The starting design was a 63-residue helical minibinder against a type II toxin-antitoxin RelE/ParE family toxin from Longimicrobium sp., and it sat with its first and third helices across a helical patch of the target. The structures and outcomes here all came from modelling, and none was checked by experiment.

Target sequence: MDDSVKVLTSPWYMLELRALPRDHQDQIQRKLIAFAAKGWSAAMADQTVKHLQDGIYELRVLAHGPAFRLLFFVVPGRRPRLIVVTTCAAKSLTLKRRLLDAEIRRAKGRRTAWMENDKKDEEGTDER

Starting binder: MSLEEAFKEFEKLIEKKDYKKALIILNTDFPEQMKKFSDPEDKEIFIEAMKFFKRFLEKKLKQ

Folding the sequences together gives this model.
């Protein structure tokens, strides 16, 4: 499985996830596990996952009505492909471009903080 | 204060680079919200998140 994906969850994502109703939490986590099992190429090909901007990607989750957007980035140079989920946000039916742009900026800031804080841990911690 | 409200305030303070106040929220409001978790696995996840934020803030405060 050259195409396998390893998933790390960030503190921001976990707190955002924890704030949701339990049913939504379960469905979101199930979709994330399914993405990891499906693999990168298949997920990109069927648009389950898509690139948004500057290395920020989106995994879409449908959860019994509301849709959620999981934003993540790829840690460079890791095998298997390692992603870090930064953000869990409700996808509004009336979502404006400025709201999506704001979520992308937030994900970029979280990536920077995560990479700065976790660089020492990457040398000793690459499992989740 | 709810977890959502505490987290939003925490992120605002980080954005403003007010790391001292962010650390206060981390050390006060976040532990109070953790008491509301009934699932031990959720508590462990929350503790790991708090460790991350504490490491991050301590690095910023020492610079």
């Amino acid at each position: 499985m050259d195409d396998s994906v390893k998933v790390l969850t960030s503190p921001w994502y976990m707190l955002e996830l924890r704030a949701l109703p339990r049913d939504h939490q379960d469905q979101i986590q199930r979709k994330l596990i399914a993405f990891a099992a499906k693999g990168w190429s298949a997920a990109m090909a069927d648009q389950t996952v898509k690139h948004l901007q500057d290395g920020i990607y989106e995994l879409r989750v449908l959860a019994h009505g509301p849709a959620f957007r999981l934003l993540f980035f790829v840690v460079p140079g890791r095998r298997p492909r390692l992603i870090v989920v930064t953000t869990c946000a409700a996808k509004s039916l009336t979502l404006k471009r400025r709201l999506l742009d704001a979520e992308i900026r937030r994900a970029k800031g979280r990536r920077t903080a995560w990479m700065e804080n976790d660089k020492k841990d990457e040398e000793g911690t690459d499992e989740r | 204060m709810s977890l959502e409200e505490a987290f939003k305030e925490f992120e605002k303070l980080i954005e403003k680079k007010d790391y001292k106040k962010a650390l206060i929220i981390l050390n006060t409001d976040f532990p109070e919200q953790m008491k509301k978790f009934s699932d031990p696995e959720d508590k462990e996840i929350f503790i790991e998140a708090m460790k991350f934020f504490k490491r991050f803030l301590e690095k910023k405060l020492k610079q």

The binder's Phe7, Ile45, Phe46, Ala49, Phe52, Phe53 and Phe56 covered a greasy surface formed by target Pro11, Trp12, Met14, Leu15, Ala113 and Trp114. Around it, binder Glu11, Asp42 and Arg55 made salt bridges to target Arg110, Arg18 and Asp121, respectively. Each variant was made from, and compared with, the working design, meaning the best binder up to that point.

The first variant, F52L/F56A, replaced two rings: Phe52 lay against target Pro11, Trp12, Trp114 and Asn117, and Phe56 against target Ala113. The pair seemed to diminish predicted affinity. No reliable pose emerged, so lost hydrophobic coverage was only a guess at the cause.

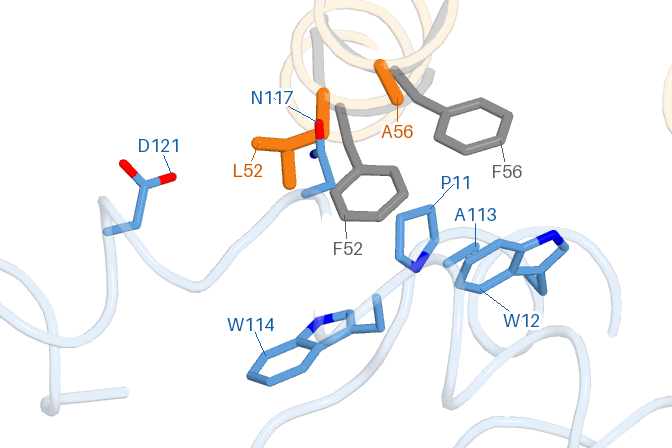
F52L/F56A near target Pro11, Trp12, Ala113 and Trp114, with old side chains in gray, new ones in orange and target residues in blue. These views use one predicted model apiece and draw its polar contacts as dashes; the text goes by what most predictions agree on, which may be fewer bonds.

In F7M/E11S/F53A, both phenylalanines had touched target Trp12 and Leu15, while Glu11 had paired with target Arg110 close to the like-charged target Glu16. Honestly, this mutant looked like a step backward in the predictions. Its placement was uncertain, and no single mutation could be blamed.

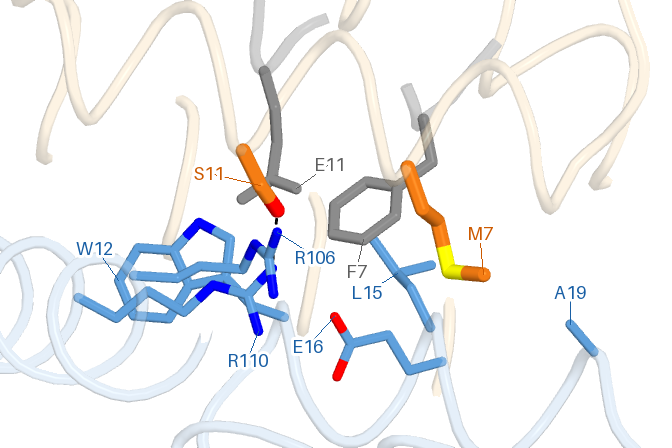
F7M and E11S beside target Trp12, Leu15, Glu16 and Arg110.

E11A/F37W/D42L removed that same glutamate and changed two neighbours of target Arg18: Phe37, which leaned on it, and Asp42, its salt-bridge partner. After these mutations, the predicted affinity was lower. Giving up two charge pairs may have mattered, but there was no trustworthy structure to check.

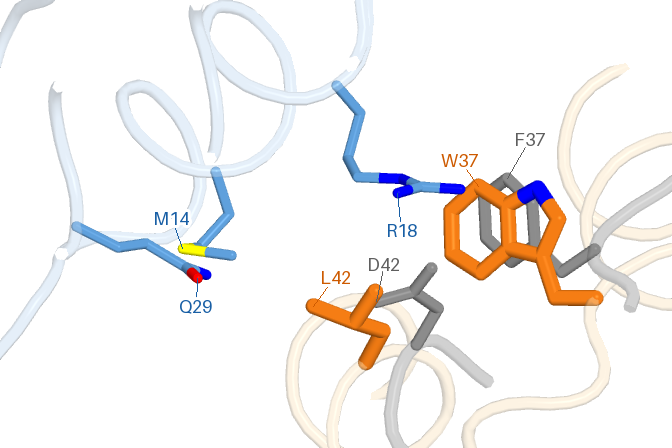
D42L and F37W with target Met14, Arg18 and Gln29.

F52I changed only the ring lying on target Pro11, Trp12, Trp114 and Asn117. It seemed to enhance predicted affinity greatly, and this became the working design. Ile52 kept all four partners and added target Ala113, and the whole binder shifted. Binder Glu15 and Asp39 gained salt bridges to target Arg105 and Arg18, respectively, and binder Glu11 moved clear of target Glu16. Binder Phe7 also left that glutamate, and binder Phe53 left target Pro11. The compact, branched side chain probably let the helices settle into better charge pairing. Leucine had been tried only alongside F56A, so the two isomers were never fairly compared.

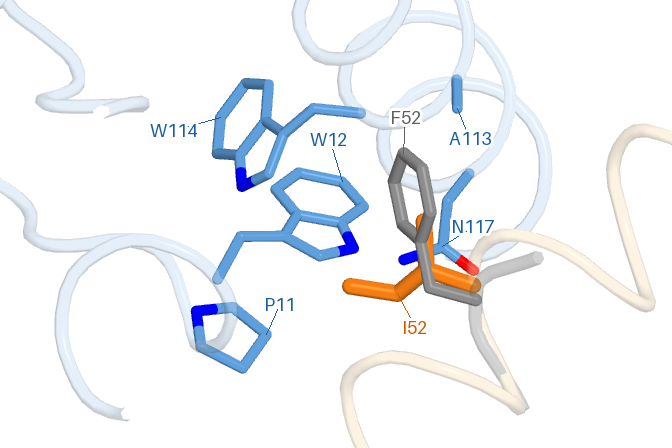
F52I among target Pro11, Trp12, Ala113, Trp114 and Asn117.

K8Y/F53Y altered Lys8, which sat against the similarly positive target Arg106, and Phe53, now on target Trp12 and Ala113. The modelled mutant looked like an improvement, and both mutations were carried forward. Tyr8 still touched target Arg106 and hydrogen-bonded to target Glu16, while Tyr53 kept the old ring's partners. Trading repulsion for a hydrogen bond was a plausible reason, though neither mutation was tried alone.

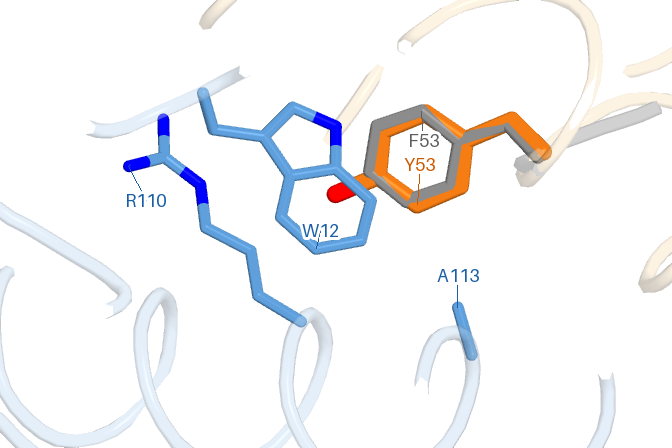
F53Y beside target Trp12, Arg110 and Ala113.

Next came F30Y/F46A/R55F. Phe30 had no lasting contact with the target, Phe46 rested on target Leu15, and Arg55 hydrogen-bonded to target Asn117 and lay along target Lys120. Afterward, the computed affinity was much lower. Tyr30 stayed out of the interface, Ala46 hardly reached the leucine, and Phe55 lay on target Glu116, Asn117 and Lys120. Uncovering the leucine was a likely cost, although the three effects were not separated.

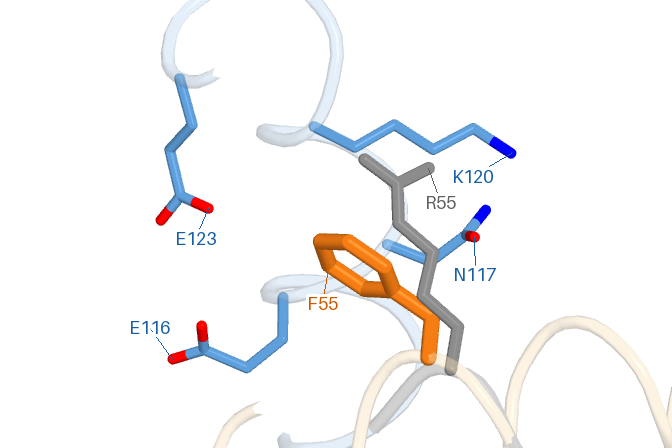
R55F with target Glu116, Asn117 and Lys120.

F7M/Y53M swapped out two rings that touched target Trp12, with Tyr53 also on target Ala113. This seemed to diminish predicted affinity sharply. Met7 only grazed target Arg110, while Met53 kept both partners. Flexible chains may have been poor substitutes for flat rings against the tryptophan.

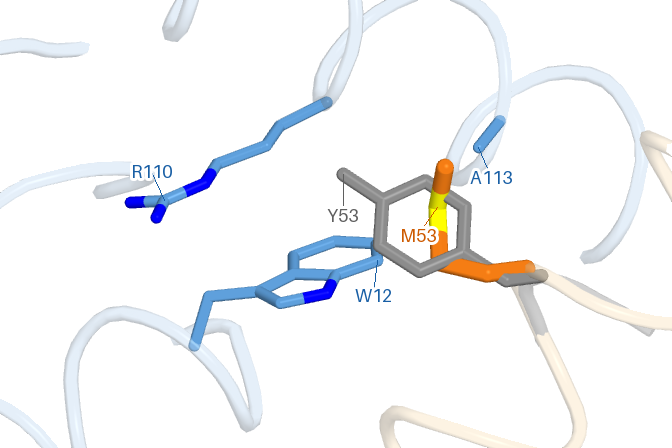
Y53M, from F7M/Y53M, near target Trp12, Arg110 and Ala113.

Y53M alone then replaced the tyrosine on target Trp12 and Ala113. Honestly, the mutant looked like a big step backward in the model. Met53 touched only the tryptophan. This mutation was therefore enough for a large loss, suggesting that the site favored a broad, rigid aromatic face over mere hydrophobicity.

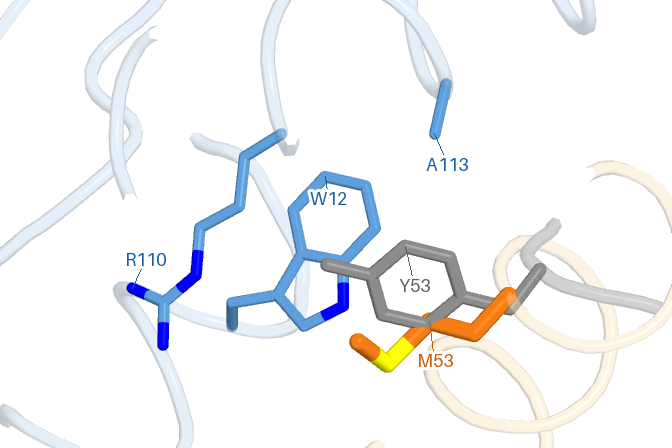
The single mutation Y53M near target Trp12, Arg110 and Ala113.

E11D/F46Y/R55A changed Glu11, by then bridging target Arg106 and Arg110, along with Phe46 on target Leu15 and Arg55 on target Asn117 and Lys120. After these mutations, the expected affinity was lower. The shorter Asp11 kept the bridge to target Arg106 and touched target Arg105, but lost target Arg110. Tyr46 stayed on the leucine, and Ala55 just brushed the asparagine. The missing bridge and the stub at position 55 perhaps outweighed small contact gains elsewhere.

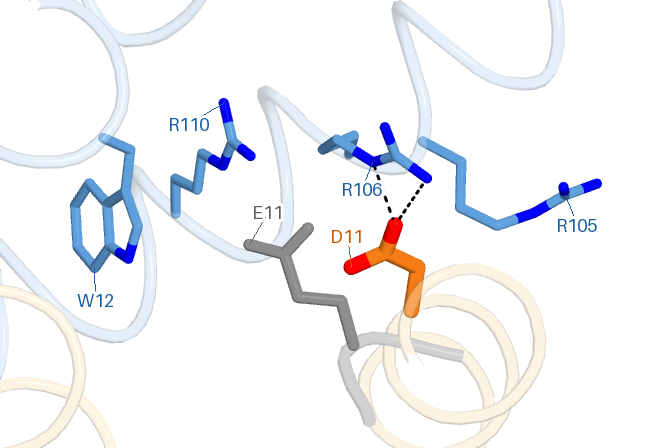
E11D facing target Arg105, Arg106 and Arg110.

F46I/A49I/Y53R involved Phe46 on target Leu15, Ala49 on target Pro11 and Trp12, and Tyr53 on target Trp12 and Ala113. The combination seemed to cut predicted affinity severely. The binder could not be placed with confidence, but crowding at position 49 and a charge in the greasy centre were both reasonable suspects.

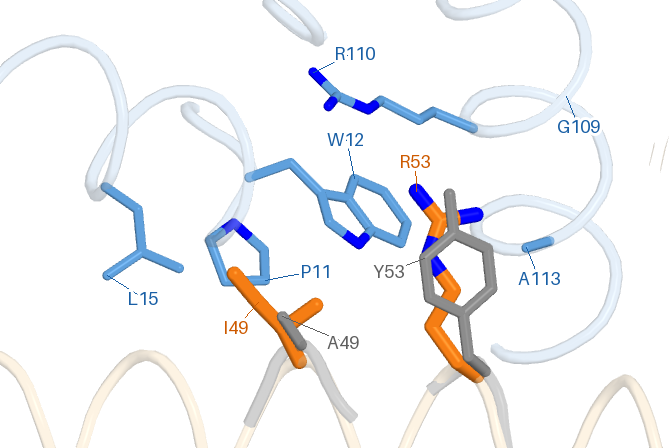
A49I and Y53R with target Pro11, Trp12, Arg110 and Ala113.

In F56S/K60R, Phe56 had covered target Thr112, Ala113 and Glu116, and Lys60 had scarcely reached that glutamate. The modelled mutant looked like a major step backward. Ser56 still touched target Ala113 and hydrogen-bonded to target Glu116, which also formed a salt bridge with binder Arg60. These polar links, which compete with water, apparently could not repay the loss of the ring.

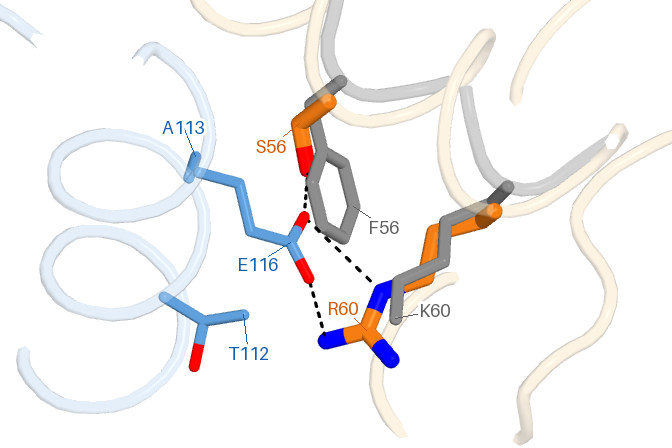
F56S/K60R beside target Thr112, Ala113 and Glu116.

F56S by itself took the same ring off target Thr112, Ala113 and Glu116. After F56S, the predicted affinity was lower. Ser56 again touched the alanine and hydrogen-bonded to the glutamate, which suggested that coverage mattered more here than a polar bond. The contacts did not explain why the version with K60R fared worse.

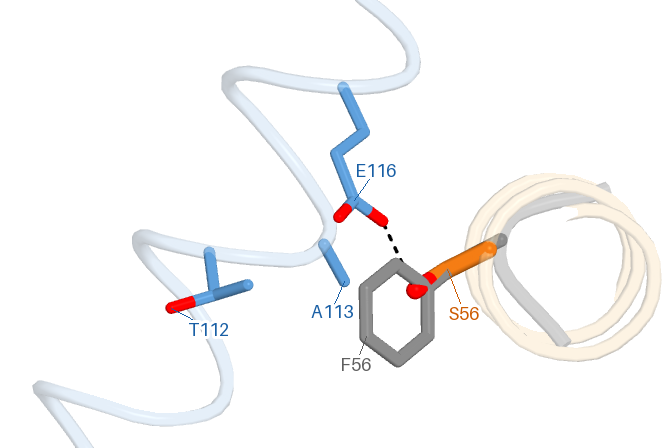
F56S alone beside target Thr112, Ala113 and Glu116.

F7M/R55F/K62A changed Phe7 on target Trp12, Arg55 on target Asn117 and Lys120, and Lys62, which had no regular target partner. The trio seemed to enhance predicted affinity, and all three joined the working design. Neither Met7 nor Ala62 held a persistent contact, while Phe55 gave up the arginine's hydrogen bonds and spread over target Glu116, Asn117 and Lys120. A ring can lie on the carbon portions of polar side chains, which may have supplied the gain, though it was not isolated. The result also pointed to F30Y or F46A as the trouble in the earlier R55F variant.

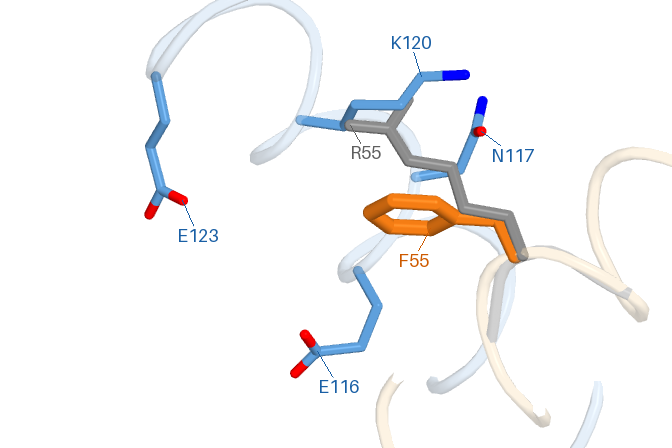
R55F, from F7M/R55F/K62A, with target Glu116, Asn117 and Lys120.

E48R/Y53V replaced Glu48, which touched target Pro11, and Tyr53, on target Trp12 and Ala113. Honestly, the prediction looked like a long step backward. There was no dependable pose to inspect. Losing the ring fitted the Y53M result, but the charge reversal could have contributed.

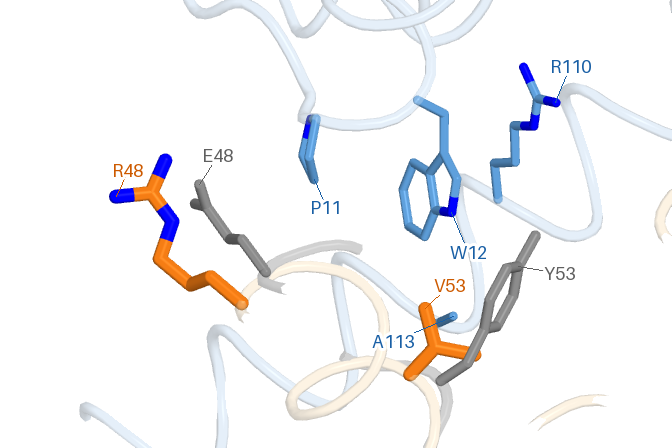
Y53V and E48R near target Pro11, Trp12 and Ala113.

E11F/I45Y/F55E altered Glu11, paired with target Arg106 and Arg110; Ile45, against target Pro11, Met14, Leu15 and Arg18; and Phe55, on target Glu116, Asn117 and Lys120. After these changes, the computed affinity was far lower. With no convincing pose, broken salt bridges, an oversized residue 45 and lost packing at 55 all remained possible causes.

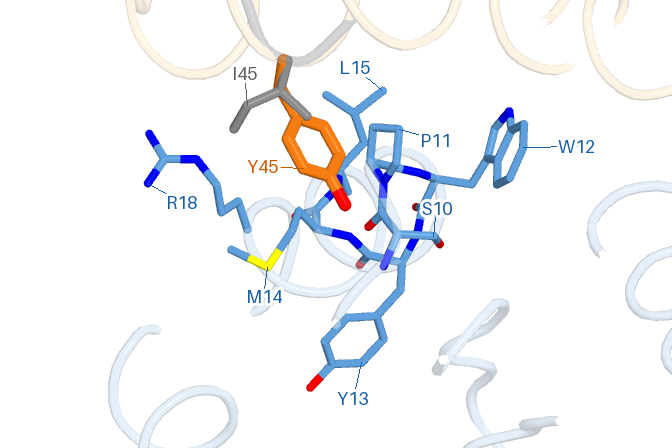
I45Y among target Pro11, Met14, Leu15 and Arg18.

E4L changed a first-helix glutamate that had no consistent contact with the target. It seemed to enhance modelled affinity and was kept. Leu4 settled against target Leu15 and Glu16, binder Met7 now reached target Trp12 and Leu15, and binder Tyr8 regained its hydrogen bond to target Glu16. The leucine probably extended the hydrophobic patch and seated the helix more snugly.

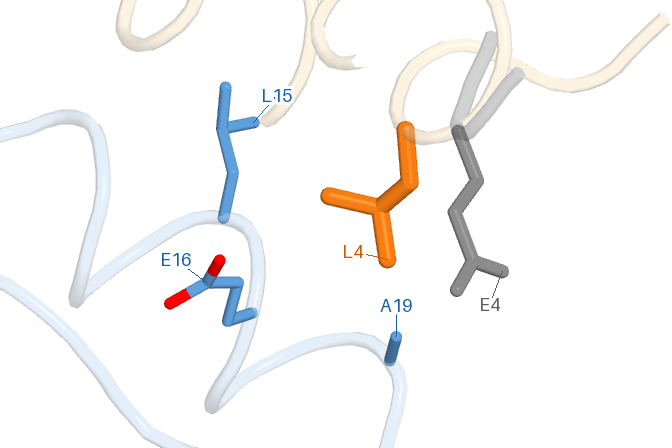
E4L beside target Leu15, Glu16 and Ala19.

E11D/K16Q/E58L shortened the acid bridging target Arg106 and Arg110 and changed Lys16 and Glu58, both outside the interface. The mutant looked like a step backward in predicted binding. Asp11 kept both bridges, and Gln16 and Leu58 stayed clear of the target. Some packing was gained elsewhere, and a hydrogen bond that the working design had between binder Tyr53 and target Trp12 disappeared. The contacts offered no clear explanation.

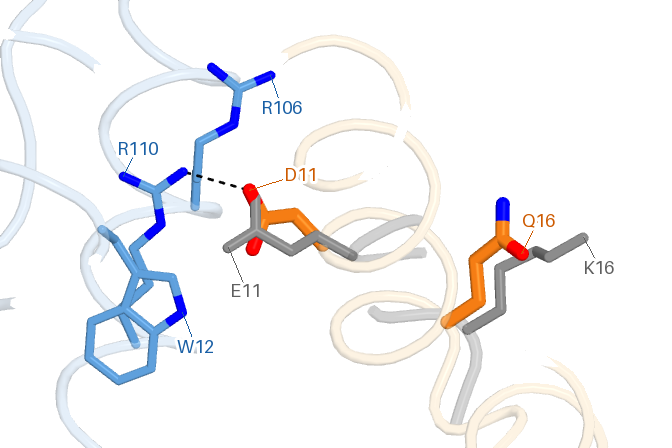
E11D and K16Q with target Trp12, Arg106 and Arg110.

E41G removed a glutamate that lay against target Arg18 and formed a salt bridge with it. After E41G, the predicted affinity was about the same, and the working design kept Glu41. Gly41 made only glancing contact with the arginine, and binder Tyr53 again lost its hydrogen bond to target Trp12. Binder Asp39 and Asp42 paired with the same arginine, which probably made a third acid dispensable.

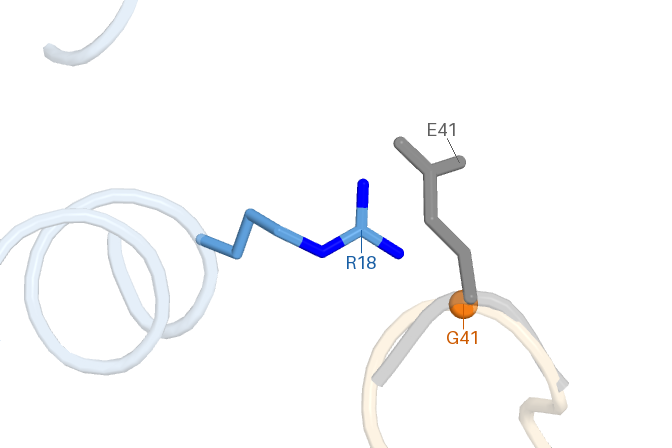
E41G next to target Arg18.

The best design overall was therefore E4L/F7M/K8Y/F52I/F53Y/R55F/K62A. It was predicted to bind far better than the start, with a confidently modelled interface.

Final binder: MSLLEAMYEFEKLIEKKDYKKALIILNTDFPEQMKKFSDPEDKEIFIEAMKIYKFFLEKKLAQ

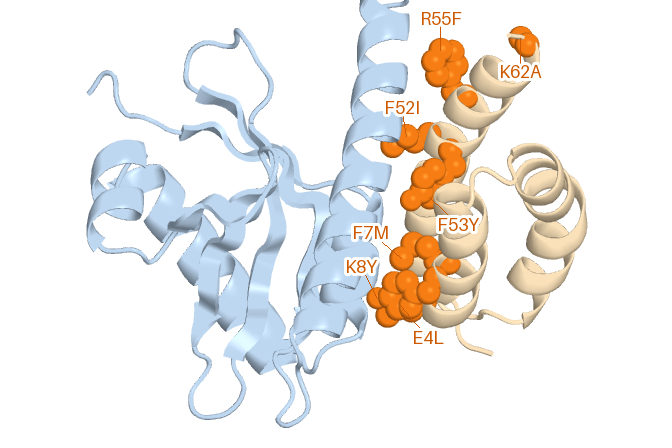
The whole final complex, with the target in pale blue, the binder in pale orange and side chains that differ from the start as orange spheres.

For this target, the predictions favored a close-fitting hydrophobic centre over its Pro11, Trp12, Leu15 and Ala113. On the binder, the clearest preferences were isoleucine at 52, aromatic rings at 53 and 56, and leucine at 4. Binder Met7, Ile45, Phe46 and the small Ala49 completed that surface, with Tyr8 and Phe55 at its edges, though these were only tested in combinations. Around the centre, the favored designs set acids against the target's arginines: binder Glu11 for target Arg106 and Arg110, binder Glu15 for target Arg105, and binder Asp39 and Asp42 for target Arg18, with binder Glu41 optional. The predictions argued most directly against removing the ring at 53 or trading the one at 56 for a small polar side chain. More tentatively, they disfavored shrinking 46, enlarging 45 or 49, and shortening or removing the acid at 11.